# Designing an antibody Fv against Niabella acylphosphatase

A tryptophan near the C terminus of Niabella acylphosphatase offers a broad aromatic face, beside a helix rich in charged side chains. This is the site our antibody Fv faces.

Target: MKTKKIVITGKVQGVFFRKSAKEQADIMGILGTAENQSDGSVLIYAAGDEEPLQRFTDWCRKGPANATVTQVEVTDVPETQEYRWFEILG

Starting Fv: VH: QVQLQQWGAGLLKPSETLSLTCGVYGESFGYFAWSWVRQPPGKRLEWIGEIEDDGEIIYHPSLKSRVTISLDMSKNQFSLNLTSVTAADTAVYFCARLDTTLNSVRAPWGQGTLVTVSS VL: DIQMTQSPSFVSASVGDRVTITCRASQGVYNNLAWYQQKPGKAPKLVIYAADVLQSGVPSRFSGSGSGTEFTLTISSLQPEDFATYYCQHYYIDSSFGQGTKLEIK

Every structure and binding outcome here is computed, and none is measured. The prefixes H: and L: mark the binder's heavy and light chains, and unprefixed residues belong to the target. Numbering is sequential along each chain.

1. Following H:isoleucine 58 to leucine and L:tyrosine 30 to phenylalanine, how does binding compare with the start? Prediction: it is better, making this the current lead. In CDR-L1, L:Phe30 keeps the tyrosine's packing against Asp26 and Trp85, so the hydroxyl seems dispensable. In CDR-H2, H:Leu58 grazes Phe16, where isoleucine had no stable contact. The pose shifts, pairing H:Glu52 with Lys19 but breaking the hydrogen bond from H:Thr100 to Arg18. Neither substitution can claim the credit alone.

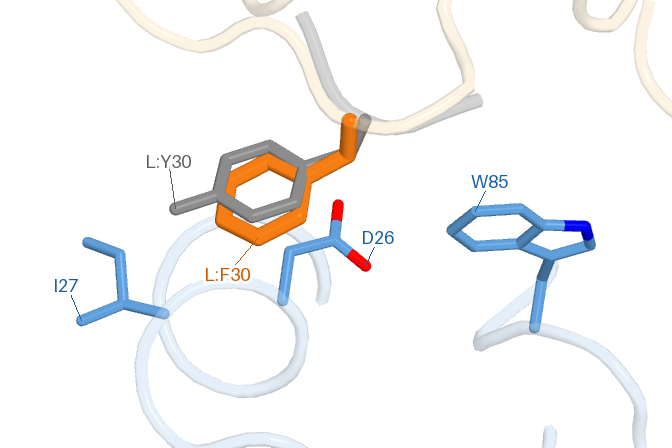
L:tyrosine 30 (gray) to phenylalanine (orange), with target residues Asp26, Ile27 and Trp85 in blue. These views use one predicted model apiece and draw its polar contacts as dashes; the description keeps to bonds found in a majority of the models.

2. Is L:phenylalanine 30 to asparagine, with L:tyrosine 92 to phenylalanine, a favourable change? Prediction: no, strongly unfavourable, with no reliable pose. In the lead, both rings rest against Asp26, and L:Phe30 also meets Trp85. A small polar asparagine may cover that surface poorly, though the hydroxyl lost from CDR-L3 could also matter.

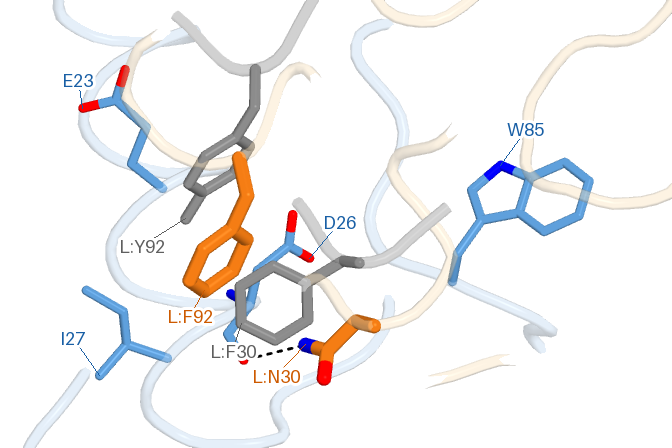
L:tyrosine 92 to phenylalanine and L:phenylalanine 30 to asparagine, near Asp26 and Trp85.

3. What do H:tyrosine 31 to threonine and L:phenylalanine 30 to arginine do to recognition? Prediction: it suffers badly, and the binder's placement becomes uncertain. The substitutions remove a CDR-H1 ring lying against Gly90 and the ring against Asp26 and Trp85, plausibly costing packing in both chains.

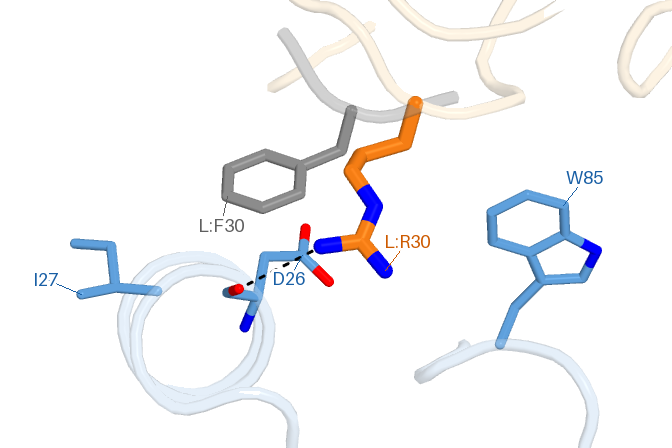
L:phenylalanine 30 to arginine, near Asp26, Ile27 and Trp85.

4. Will a variant with H:glutamate 52 to glycine and L:phenylalanine 30 to tryptophan bind worse, or better? Prediction: far worse, with no dependable complex. Glycine cannot keep the glutamate's salt bridge to Lys19, and tryptophan may be too bulky beside Asp26 and Trp85.

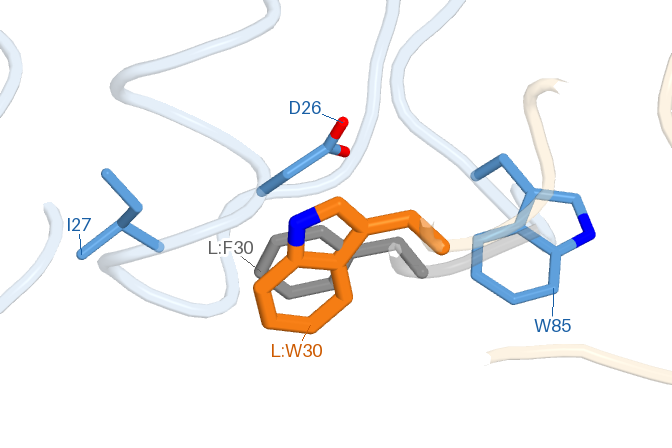
L:phenylalanine 30 to tryptophan, near Asp26, Ile27 and Trp85.

5. Could H:glutamate 50 to proline give a tighter hold? Prediction: no, the hold stays similar, and the lead is unchanged. Proline gives up a CDR-H2 salt bridge to Lys19, and H:Glu52 loses its own as the pose moves. New hydrogen bonds from L:Asn31 to Lys22 and L:Asn32 to Asp26 may compensate.

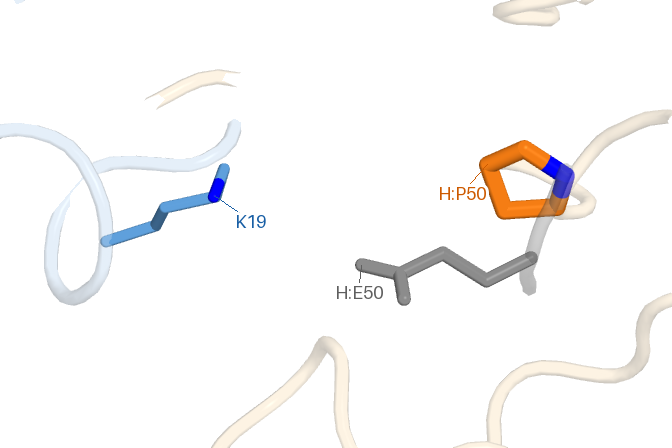
H:glutamate 50 to proline, beside Lys19.

6. After L:phenylalanine 30 to isoleucine and L:aspartate 52 to isoleucine, how does the variant compare with the current lead? Prediction: it binds much worse, without a trustworthy pose. Isoleucine cannot replace the CDR-L2 aspartate's salt bridge to Arg84, and its branched shape may fit Asp26 and Trp85 less well than a flat ring.

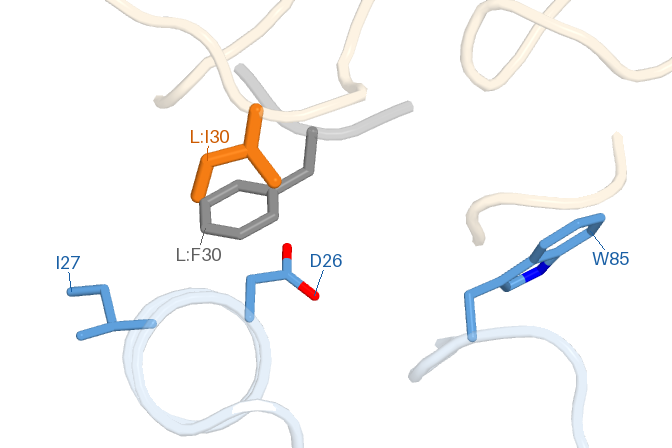
L:phenylalanine 30 to isoleucine, near Asp26, Ile27 and Trp85.

7. Would you call H:tyrosine 31 to leucine, with L:phenylalanine 30 to leucine, favourable? Prediction: no, unfavourable. L:Leu30 still meets Asp26 and Trp85, but H:Leu31 loses the tyrosine's contact with Gly90, and L:Tyr92 leaves Asp26. Leucine seems only a partial stand-in for one or both rings.

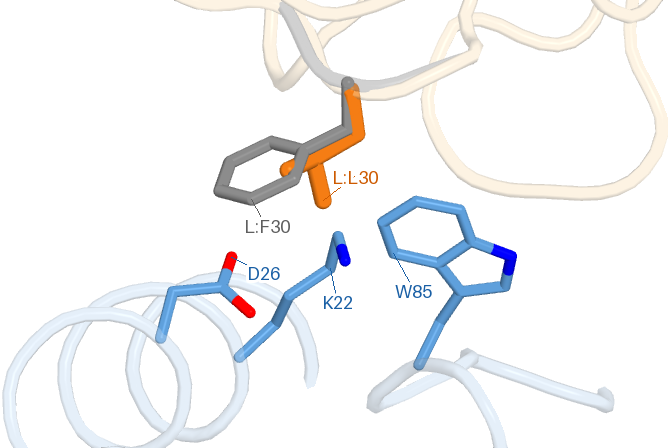
L:phenylalanine 30 to leucine near Lys22, Asp26 and Trp85, with the old binder overlaid on the new pose.

8. How do L:tyrosine 92 to arginine and L:isoleucine 93 to tyrosine affect recognition? Prediction: it improves, and both are carried forward. L:Arg92 trades packing against Asp26 for a salt bridge to Glu23, on the helix's acidic stretch. L:Tyr93 keeps the backbone hydrogen bond to Lys19 and adds packing against it. Elsewhere, L:Asn32 gains hydrogen bonds to Lys22 and Asp26, and L:Ala50 meets Trp85.

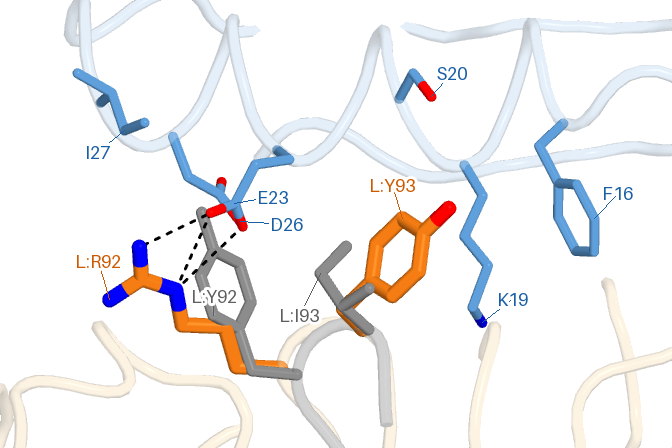
L:isoleucine 93 to tyrosine and L:tyrosine 92 to arginine, near Lys19, Glu23 and Asp26.

9. Is binding going to be worse or better with H:threonine 100 to glutamate and L:phenylalanine 30 to valine? Prediction: far worse, with no convincing placement. In the current lead, H:Thr100 of CDR-H3 hydrogen-bonds to the Leu89 backbone, and L:Phe30 now lies against Asp26 and Ile27. Glutamate lacks threonine's hydroxyl, and valine may be too short to replace the ring.

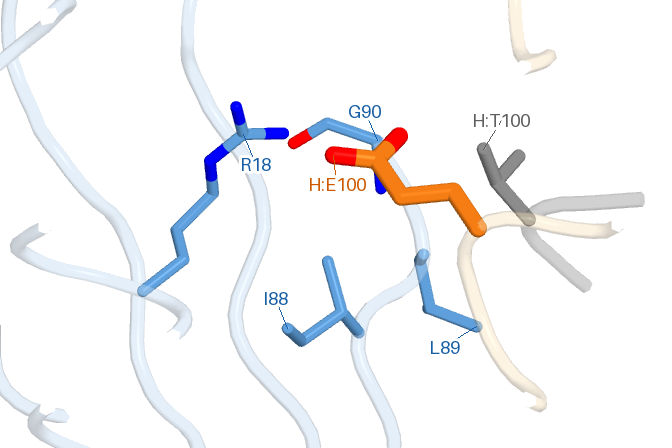
H:threonine 100 to glutamate near Arg18, Ile88 and Leu89, with the variant overlaid on the earlier pose.

10. Could H:aspartate 99 to tyrosine tighten the hold? Prediction: yes, it is tighter, and this variant becomes the lead. Neither residue at this CDR-H3 position touches the target steadily, although H:Leu58 gains packing against Lys19. Direct contacts do not explain the gain, which might reflect a change in loop shape.

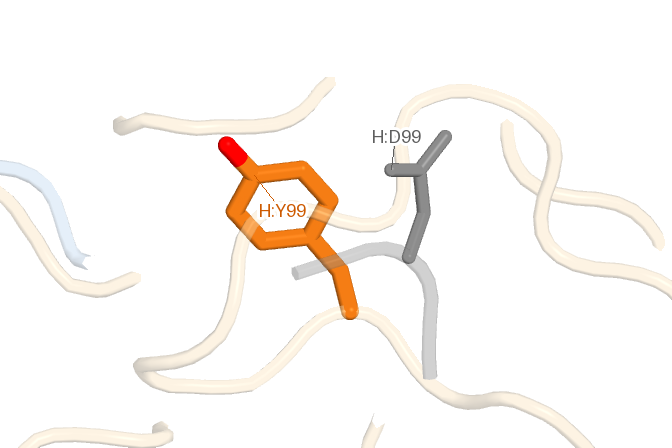
H:aspartate 99 to tyrosine, with the old binder overlaid on the new pose and no target residue close enough to draw.

11. Following H:aspartate 54 to asparagine and L:asparagine 31 to methionine, how does binding compare? Prediction: it is worse than the lead's. H:Asp54 forms a salt bridge with Arg18 and hydrogen bonds with Asn36 and the Gly14 backbone, whereas neutral asparagine only skims them. H:Asp53 and H:Glu52 lose salt bridges too, suggesting that the charge helps seat CDR-H2. The light-chain substitution swaps a faint contact with Trp85 for one with Arg84.

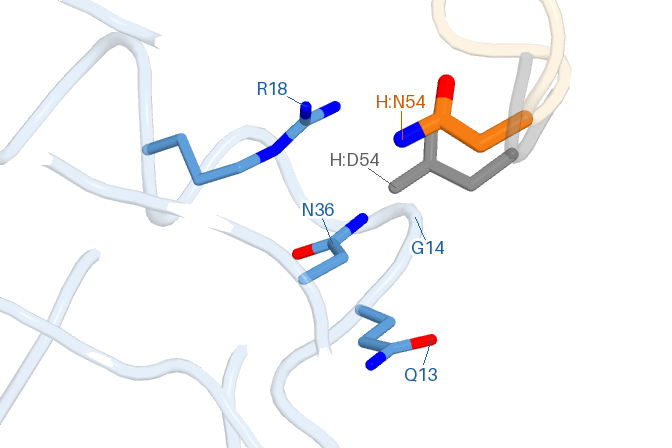
H:aspartate 54 to asparagine, near Gly14, Arg18 and Asn36.

12. Is it favourable to change L:alanine 50 to leucine and L:valine 53 to arginine? Prediction: no, very unfavourable, leaving the pose unresolved. Both original CDR-L2 side chains are compact and sit against Trp85, so larger ones may crowd its ring.

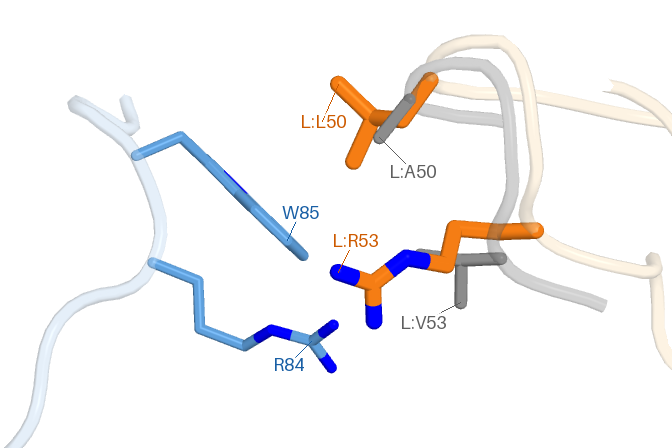
L:valine 53 to arginine and L:alanine 50 to leucine, beside Arg84 and Trp85.

13. What happens to recognition with H:glutamate 56 to glutamine and H:leucine 58 to phenylalanine? Prediction: it suffers greatly, and no reliable complex emerges. H:Glu56 pairs with Arg18 and hydrogen-bonds to the backbone of Val15 and Phe16, a setting that probably prefers a carboxylate to an amide. Phenylalanine may also overfill leucine's place against Phe16 and Lys19.

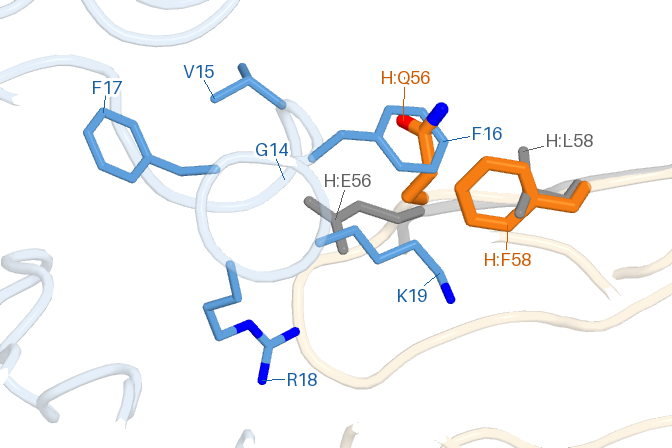
H:glutamate 56 to glutamine and H:leucine 58 to phenylalanine near Val15, Phe16, Arg18 and Lys19, overlaid on the earlier pose.

14. Will H:glutamate 56 to phenylalanine with H:leucine 102 to phenylalanine make binding worse, or better? Prediction: much worse, with the binder's position in doubt. The acid facing Arg18 is again removed, a plausible cause, but enlarging the CDR-H3 leucine that touches Ile88 could contribute.

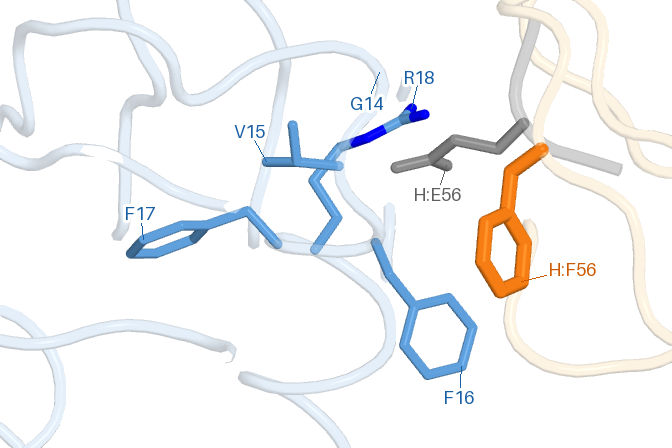
H:glutamate 56 to phenylalanine, near Gly14, Val15, Phe16 and Arg18.

15. Could L:phenylalanine 30 to glutamine and L:arginine 92 to lysine strengthen the hold? Prediction: no, it is far looser, without a credible pose. Glutamine puts a polar amide where the ring meets Asp26 and Ile27. Lysine keeps the positive charge but may not reproduce arginine's geometry at Glu23.

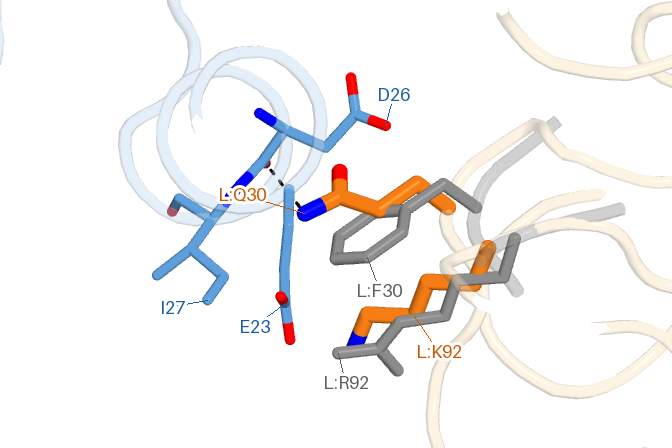
L:phenylalanine 30 to glutamine and L:arginine 92 to lysine, near Glu23, Asp26 and Ile27.

16. With H:phenylalanine 29 to tyrosine and H:arginine 106 to glutamate, how does the variant compare with the current lead? Prediction: it binds better and takes over as lead. Neither position, in CDR-H1 and CDR-H3 respectively, has a lasting target contact before or after, so the effect appears indirect. H:Phe32 now settles against Arg18, Lys19 and Ile88, while H:Tyr31 leaves Gly90 and H:Glu52 loses its salt bridge to Lys19.

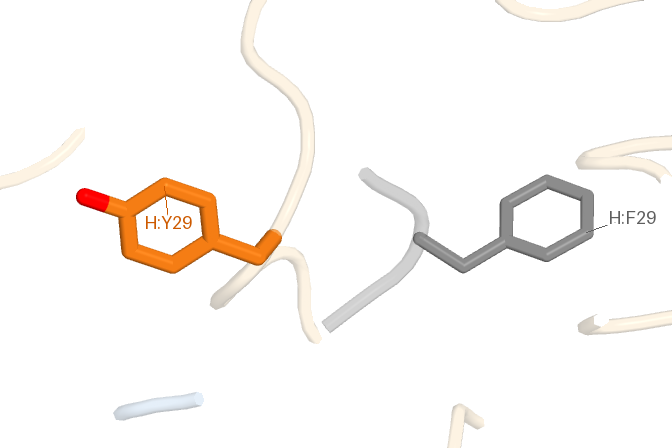
H:phenylalanine 29 to tyrosine, with the old binder overlaid on the new pose and no target residue close enough to draw.

17. Are H:isoleucine 57 to leucine and L:tyrosine 93 to phenylalanine favourable together? Prediction: they are neutral, and neither is kept. Either side chain at the CDR-H2 position only brushes Phe16. L:Phe93 preserves the packing and backbone hydrogen bond with Lys19 and also reaches Phe16, suggesting that the hydroxyl adds little.

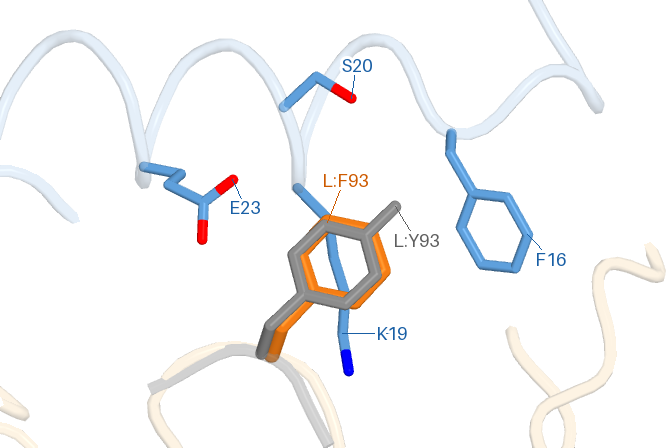
L:tyrosine 93 to phenylalanine, near Phe16, Lys19, Ser20 and Glu23.

18. How does recognition respond to H:phenylalanine 32 to tryptophan and H:leucine 102 to arginine? Prediction: it looks essentially the same, so the lead stands. H:Trp32 gains a hydrogen bond to the Ile88 backbone but gives up Arg18 and Lys19. H:Arg102 adds a salt bridge to Glu87 and a hydrogen bond to Gln81 but leaves Trp85. The gains and losses may cancel.

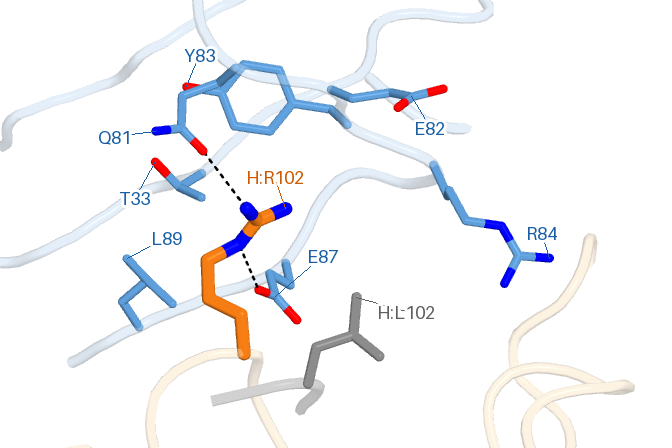
H:leucine 102 to arginine, near Gln81, Tyr83, Glu87 and Leu89.

The best design overall is variant 16, predicted to bind far better than the start, with a confidently modelled interface. It carries H:Tyr29, H:Leu58, H:Tyr99, H:Glu106, L:Phe30, L:Arg92 and L:Tyr93.

Final Fv: VH: QVQLQQWGAGLLKPSETLSLTCGVYGESYGYFAWSWVRQPPGKRLEWIGEIEDDGEILYHPSLKSRVTISLDMSKNQFSLNLTSVTAADTAVYFCARLYTTLNSVEAPWGQGTLVTVSS VL: DIQMTQSPSFVSASVGDRVTITCRASQGVFNNLAWYQQKPGKAPKLVIYAADVLQSGVPSRFSGSGSGTEFTLTISSLQPEDFATYYCQHYRYDSSFGQGTKLEIK

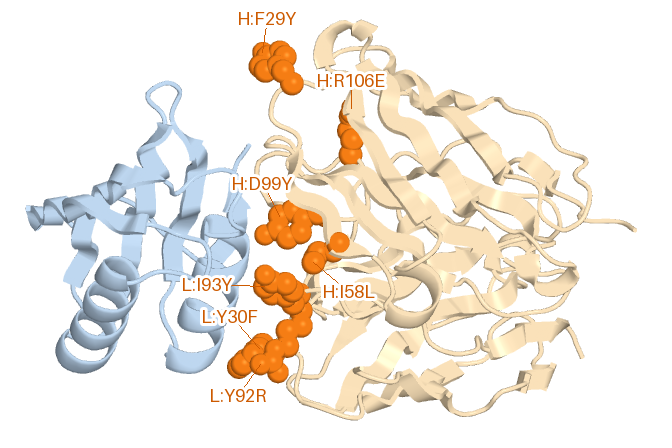
The final complex, with the target pale blue, the binder pale orange and side chains that differ from the start as orange spheres.

So what does this target want? Around Arg18 and the Gly14 to Phe16 loop, the predictions favour an acidic CDR-H2, particularly H:Glu52, H:Asp54 and H:Glu56. Lys19 is covered by H:Phe32, H:Leu58 and a ring such as L:Tyr93, while its salt bridge to H:Glu50 appears replaceable. Further along the helix, the favoured partners are positive L:Arg92 for Glu23, hydrogen-bonding L:Asn32 for Lys22 and Asp26, and aromatic L:Phe30 against Asp26 and Ile27. Near the C terminus, compact L:Ala50 and L:Val53 join H:Leu102 on Trp85, L:Asp52 pairs with Arg84, and H:Tyr99 reaches Ile88 in the final model.

The predictions argue against neutralising the acids facing Arg18 or Arg84, enlarging the CDR-L2 residues on Trp85, and replacing L:Phe30 with a polar, aliphatic or bulkier side chain. Each of these warnings rests on paired substitutions, so the blame on any single position remains an inference.